# Substitutions in a minibinder against a rubrerythrin-domain protein

## The starting design

The starting design was a 64-residue helical minibinder directed at a rubrerythrin diiron-binding domain-containing protein from Desulfuromonadia. Nothing here was made or assayed; all structures and outcomes were computed.

Target: MKIDGDQKELVELFLKQEFLIGKLYKLFAFRYPEYKDFWTEMALEEHLHASWIKRLTERDPTDKFRFSQGELRSGILSSSIESIEGLIRGVKNNKDYPIAQAVSLALHLEKALWEKKVFQCFEGDSDEVRKIMETLNLEQEIHIKKIDKFARPFQKKCREE

Starting design: QDEDSELTKFLREYLEELAKKYGIDPDDVDDIVELFVNAPDEEMDAALLAILKTMRELRKYEYQ

Here is the predicted structure of the unmutated complex.
Amino acid sequence: MKIDGDQKELVELFLKQEFLIGKLYKLFAFRYPEYKDFWTEMALEEHLHASWIKRLTERDPTDKFRFSQGELRSGILSSSIESIEGLIRGVKNNKDYPIAQAVSLALHLEKALWEKKVFQCFEGDSDEVRKIMETLNLEQEIHIKKIDKFARPFQKKCREE
Amino acid sequence: QDEDSELTKFLREYLEELAKKYGIDPDDVDDIVELFVNAPDEEMDAALLAILKTMRELRKYEYQ
């Protein structure tokens, strides 16, 4: 199996995805100024997570740090990138893009990509790698929960009788 | 490296805005940013987690 080559492509695509999500959230901060501080925080979190992952992948000269092979694929990441780029264009091209729809799409994208497919330990990984992967999974879970809690008032309004 | 410089600038601007809004000591902001900039690779994991934790503590006041 060509693990090292596949991992390089996955890291590059994943970091591109993180950067684009950060750009999306900066756009939300601009477009929805009532919630500017929330979306600015979300954008910064995405960039900090990306910086952490980039440094982790550059740190280990033995190439033991890597993404899970079983769930994360370059095709999935490429499709996600295209979806994020489409959402960015959609929000840019419609000054009245509803925040409820924007948040719903962002939450869907985050949940679809992040559930259990990025930060998995392989058998035989050191305890240090396992701890880092567990921490990154927890960080992602907290991040998604923040968007989910943010979205709840808008979901109630959309579900009127 | 230029990306790290841009991120450091973004982080500083965000934390300075929050410190002004919530009355946080500007010296604490400087300490956090210096931690991010200067942490050696061996300590970077802890530094990034501390920054994320600090951001969350500051945001608790917004949700009250």

The binder lay against a helical face of the target. From its first helix, L7, F10, L11 and Y14 covered a patch around target T40, L44, H47 and L48. From its third helix, M44, L48, L52 and M55 packed along a stretch that included target L44, L48, W52 and R55. Salt bridges bordered these contacts.

Each design was built from and compared with the reference, the best design up to that point. Substitutions always refer to the binder.

## Y14F and L49K

The design with Y14F and L49K ranked lower than the reference. Y14 had packed against target T40, E41 and L44, while L49 had grazed target T135. The pair removed a hydroxyl and added a charge, but no reliable pose emerged to show which mattered.

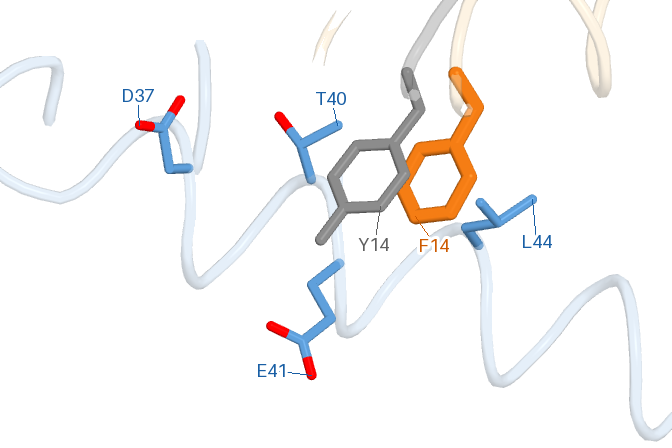
Y14F overlaid on the reference pose near target T40, E41 and L44, with the old side chain gray, the new one orange and target residues blue. These views use one predicted model apiece and draw its polar contacts as dashes; the text goes by what most predictions agree on, which may be fewer bonds.

## D4E and D45F

D4E with D45F was predicted to impair binding, and placement became uncertain. D4 had formed a salt bridge with target R55, and D45 had bonded to target W52 and R59. Glutamate keeps the first charge, whereas phenylalanine can make neither bond, so D45F was the likelier cause.

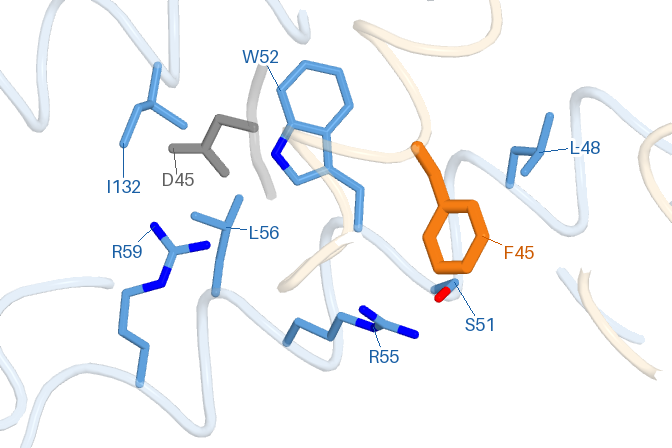
D45F overlaid on the reference pose near target W52, R59 and I132.

## Y14F and L48H

Combining Y14F with L48H left the rank about the same. F14 kept the tyrosine's packing, suggesting that the hydroxyl was dispensable and L49K had been the earlier problem. H48 still lay against target W52 and added hydrogen bonds to its backbone and to target S51, but binder D4 lost its salt bridge.

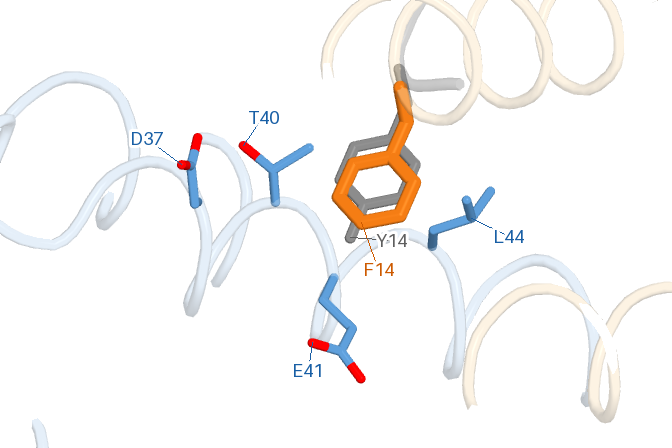
Y14F beside target T40, E41 and L44.

## F36Y and R59M

F36Y with R59M was expected to reduce affinity. F36, on the second helix, had only brushed target L48, S51 and R55. Binder R59 had paired with target E41, a polar interaction that methionine cannot supply, although the model was too uncertain to confirm this as the cause.

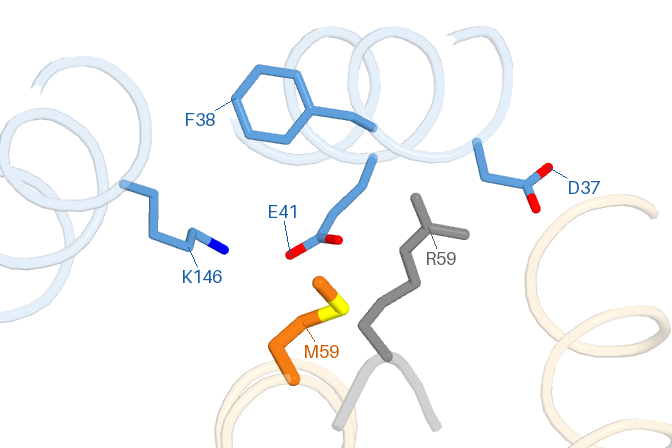
R59M near target D37, E41 and K146.

## F36M and L52I

The F36M and L52I design was predicted to bind worse and had no dependable pose. Binder L52 had nestled against target L48, H49 and E139. Isoleucine branches closer to the backbone and may have fitted poorly, though losing the ring at position 36 could also have contributed.

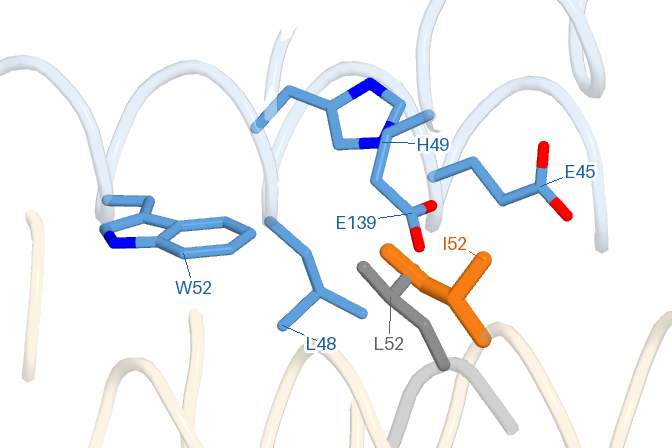
L52I overlaid on the reference pose near target L48, H49 and E139.

## L18K and F36Y

L18K with F36Y was predicted to improve binding and became the reference. L18 had made no lasting contact, whereas K18 took over from binder K21 in a salt bridge with target D37. The Y36 hydroxyl bonded to the backbone of target R55, and binder D4 switched to target K54. Either new side chain could have helped, and the result pointed to R59M in the earlier pairing.

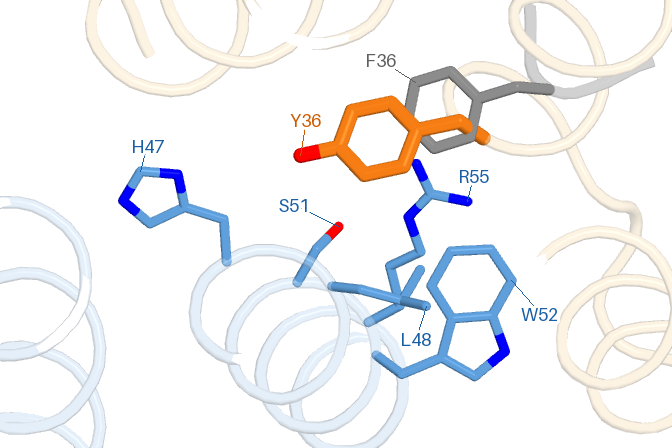
F36Y beside target L48, S51 and R55.

## K21H and L48T

Predicted binding was essentially unchanged by K21H and L48T. K21 had by now only skimmed target D37, so little was lost when H21 made no contact. The smaller T48 still reached target W52, although binder D4 lost its bridge to target K54.

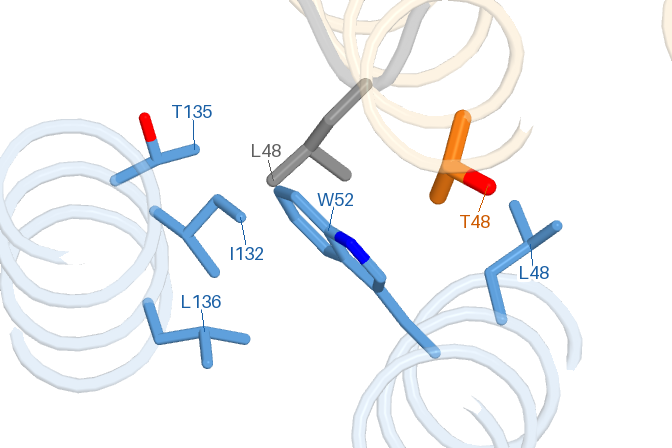
L48T near target L48 and W52.

## L7K and N38R

The design carrying L7K and N38R ranked far lower and could not be placed with confidence. L7 had rested on target H47, while N38 had no steady partner. Both substitutions added positive charge, possibly unwelcome near target K54 and R55.

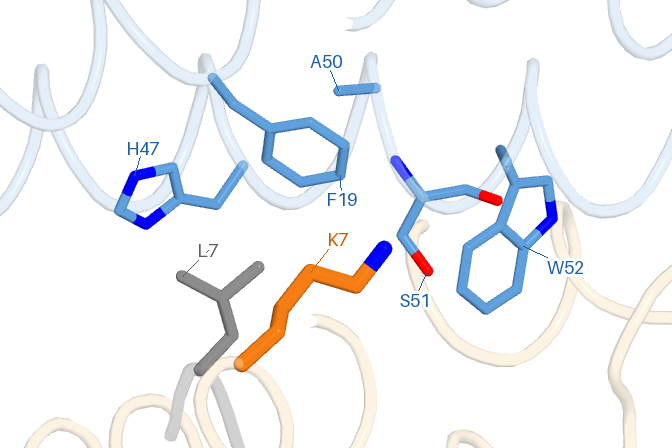
L7K overlaid on the reference pose near target F19, H47 and S51.

## A47D and Y63H

A47D and Y63H made little difference to the rank, although the binder adopted a different pose. Neither original residue had held a target contact. Afterwards D47 just reached target H47, and H63, in the terminal loop, remained free. These contacts did not explain the shift.

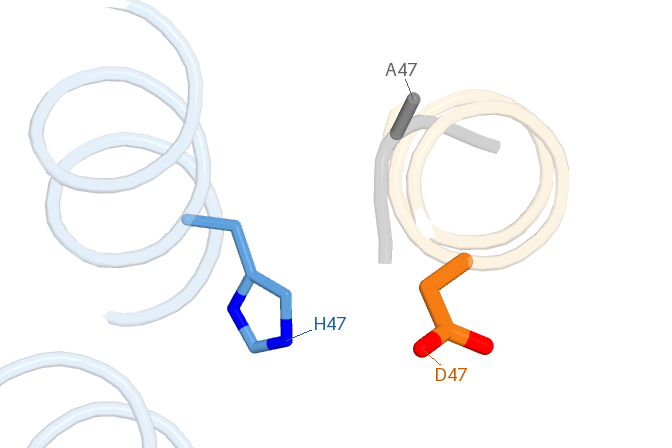
A47D near target H47, with the old binder overlaid on the new pose.

## V37E and L49H

With V37E and L49H, expected affinity stayed level. E37 gave up the valine's marginal contact with target R55, while H49 packed against target W52 and T135 more fully than leucine had. Binder E3 paired with target K54 and D4 returned to target R55, without net benefit.

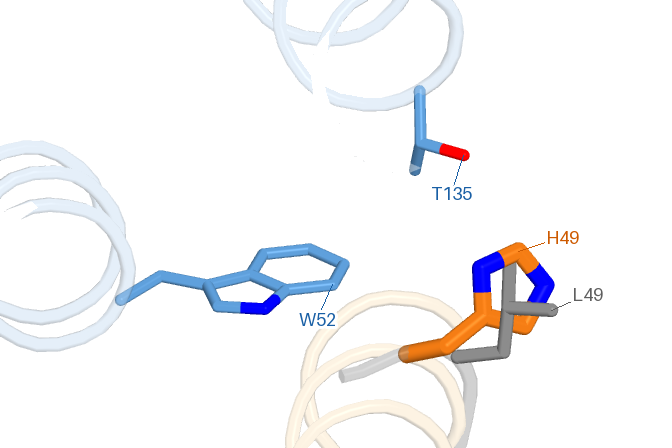
L49H beside target W52 and T135.

## L11W and Y63V

L11W with Y63V was expected to be a much weaker binder, and its position was unresolved. L11 had packed against target L44, whereas Y63 had been outside the interface. The bulky tryptophan may have crowded the packing between the helices.

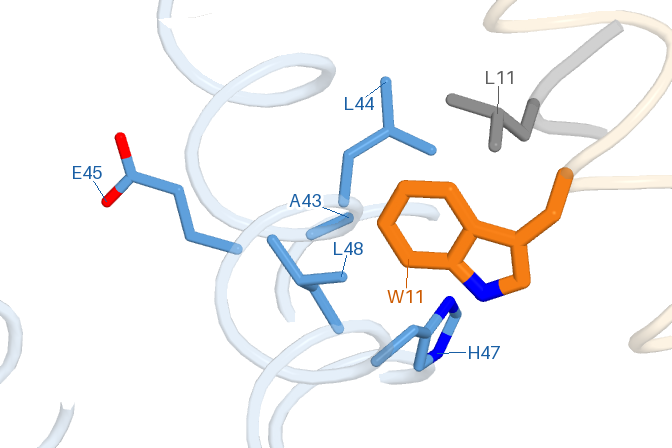
L11W overlaid on the reference pose near target L44, H47 and L48.

## V37Y and E43S

V37Y and E43S were predicted to impair binding severely, leaving no credible pose. V37 had scarcely met target R55, and E43 had no regular partner, so the contacts did not account for the loss.

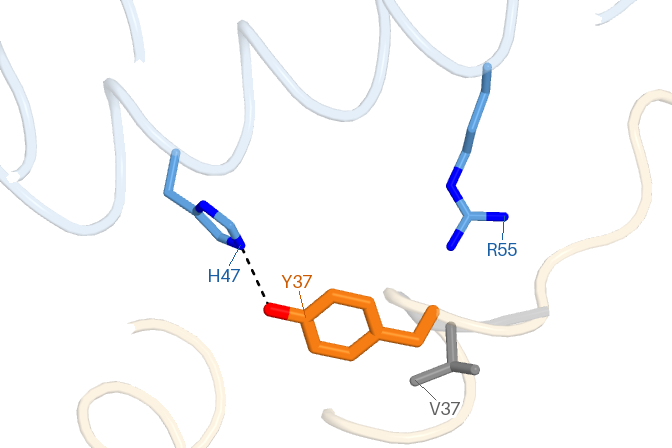
V37Y near target H47 and R55.

## L11D and L52R

A large drop in rank followed L11D and L52R. The leucines had covered target L44 and L48, respectively. No trustworthy pose was obtained, but burying charges against these nonpolar residues would probably be costly.

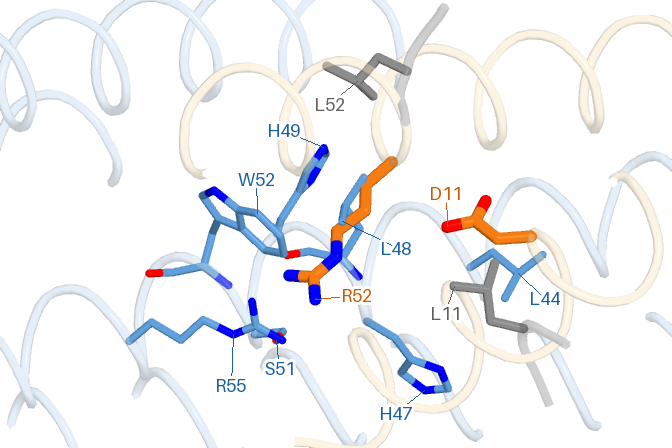
L52R and L11D overlaid on the reference pose near target L44, L48 and W52.

## F10W and D45R

F10W with D45R was predicted to bind far worse, with no settled placement. F10 had spanned target K26, T40, A43, L44 and H47, and D45 had touched target I132 in this reference. Tryptophan may have been too large, or arginine may have been repelled by nearby target R59.

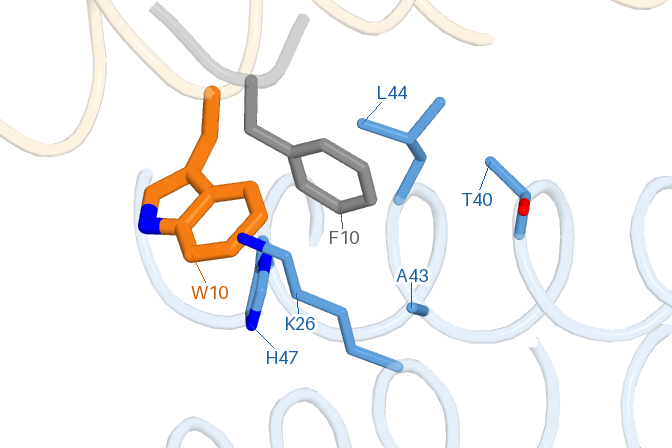
F10W overlaid on the reference pose near target K26, L44 and H47.

## F10D and R59Q

F10D with R59Q was expected to enhance affinity, and both were carried forward. D10 traded broad aromatic packing for a salt bridge with target K26, which binder E6 also engaged. Binder L11 lost its contact with target L44.

Binder R59 had paired with target E41 but sat near the like-charged target K146. Q59 kept the packing on E41 and hydrogen-bonded to target E45 and K146. A neutral polar group may suit this mixed-charge site better than arginine or methionine, though neither substitution was tried alone.

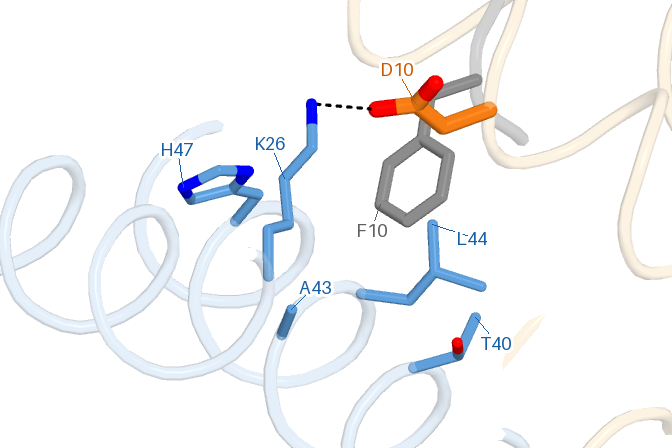
F10D beside target K26, T40, L44 and H47.

## D10P and D45S

D10P and D45S were expected to reduce affinity sharply, and the pose became unreliable. D10 had paired with target K26, while D45 had bonded to target W52 and R59. Both charges were removed, and proline probably also disturbed the first helix.

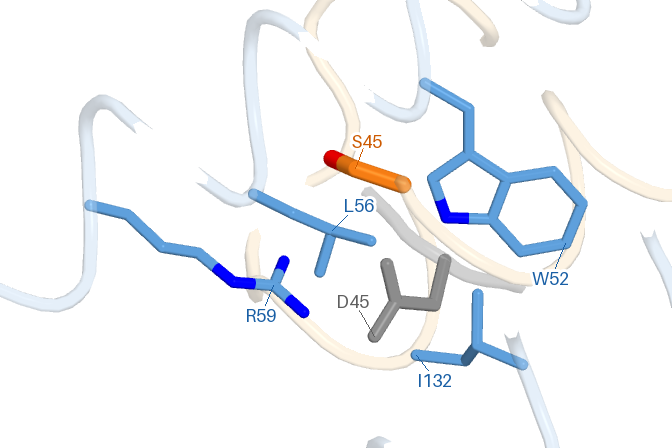
D45S overlaid on the reference pose near target W52, R59 and I132.

## Y36F and L48F

The design with Y36F and L48F ranked higher and became the reference. Binder L48 had packed only on target W52, whereas F48 spread across target L48, S51, W52 and R55, plausibly filling space that leucine had left open. The restored F36 exchanged a hydrogen bond to target S51 and contact with R55 for packing on target L48. Binder D4 now bonded to target S51, and binder L49 reached target W52.

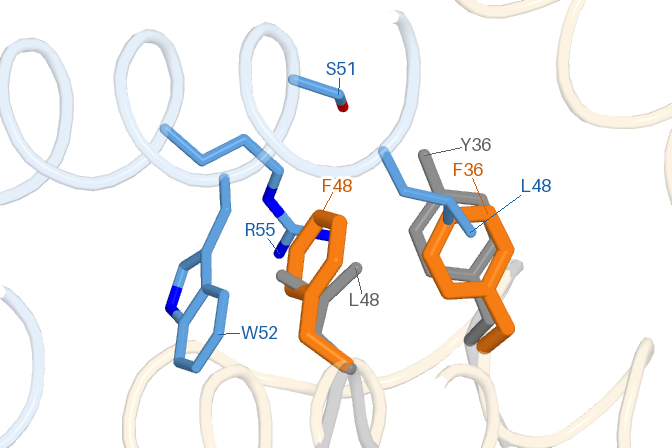
L48F and Y36F beside target L48, S51, W52 and R55.

## F48H and L52Y

F48H with L52Y was predicted to bind much worse. H48 kept contact with target S51, W52 and R55 but lost target L48. Y52 gained a hydrogen bond to target E139 but left target L48 and H49. Uncovering target L48 from both positions probably outweighed the new bond, and binder D4, E6 and D41 also lost polar contacts.

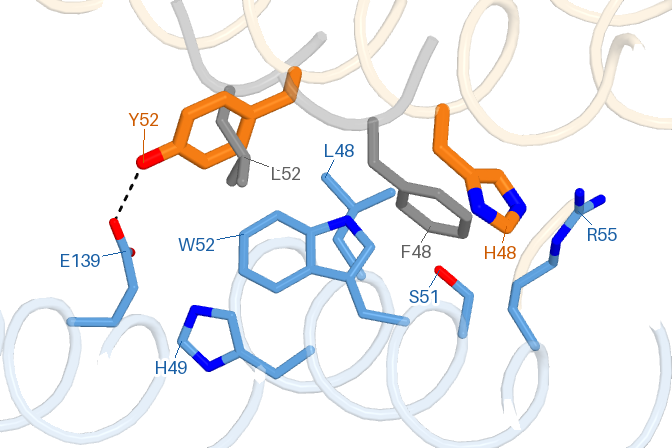
L52Y and F48H near target L48, H49, W52 and E139.

## The final design

The best design carried F10D, L18K, L48F and R59Q, with position 36 back to phenylalanine. It ranked far higher than the starting design, and its interface was modelled with confidence.

Final design: QDEDSELTKDLREYLEEKAKKYGIDPDDVDDIVELFVNAPDEEMDAAFLAILKTMRELQKYEYQ

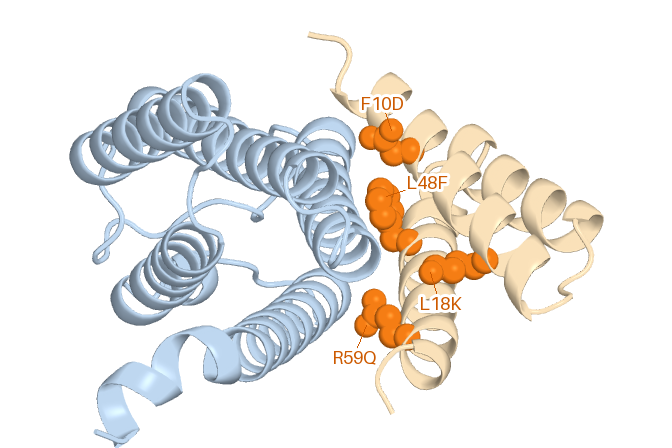
The final complex, with the target pale blue, the binder pale orange and side chains that differ from the start as orange spheres.

## What the predictions favor

The predictions favored a nonpolar cover over target L44, L48 and W52, supplied by binder L7, F36, F48, I51, L52 and M55 and an aromatic ring at position 14. Phenylalanine at 48 and leucine at 52 gave the best-ranked combination.

Around this core, they favored complementary polar groups. These were acids at binder positions 6 and 10 for target K26, lysine at 18 for target D37, aspartate at 45 for target W52 and R59, and glutamine at 59 between target E45 and K146.

They disfavored charges at binder positions 7, 11 and 52, tryptophan at 10 or 11, proline in the first helix, and replacement of D45 or L52. Extra hydrogen bonds did not appear to compensate for lost core packing. Because substitutions came in pairs, these preferences for single positions remain inferences.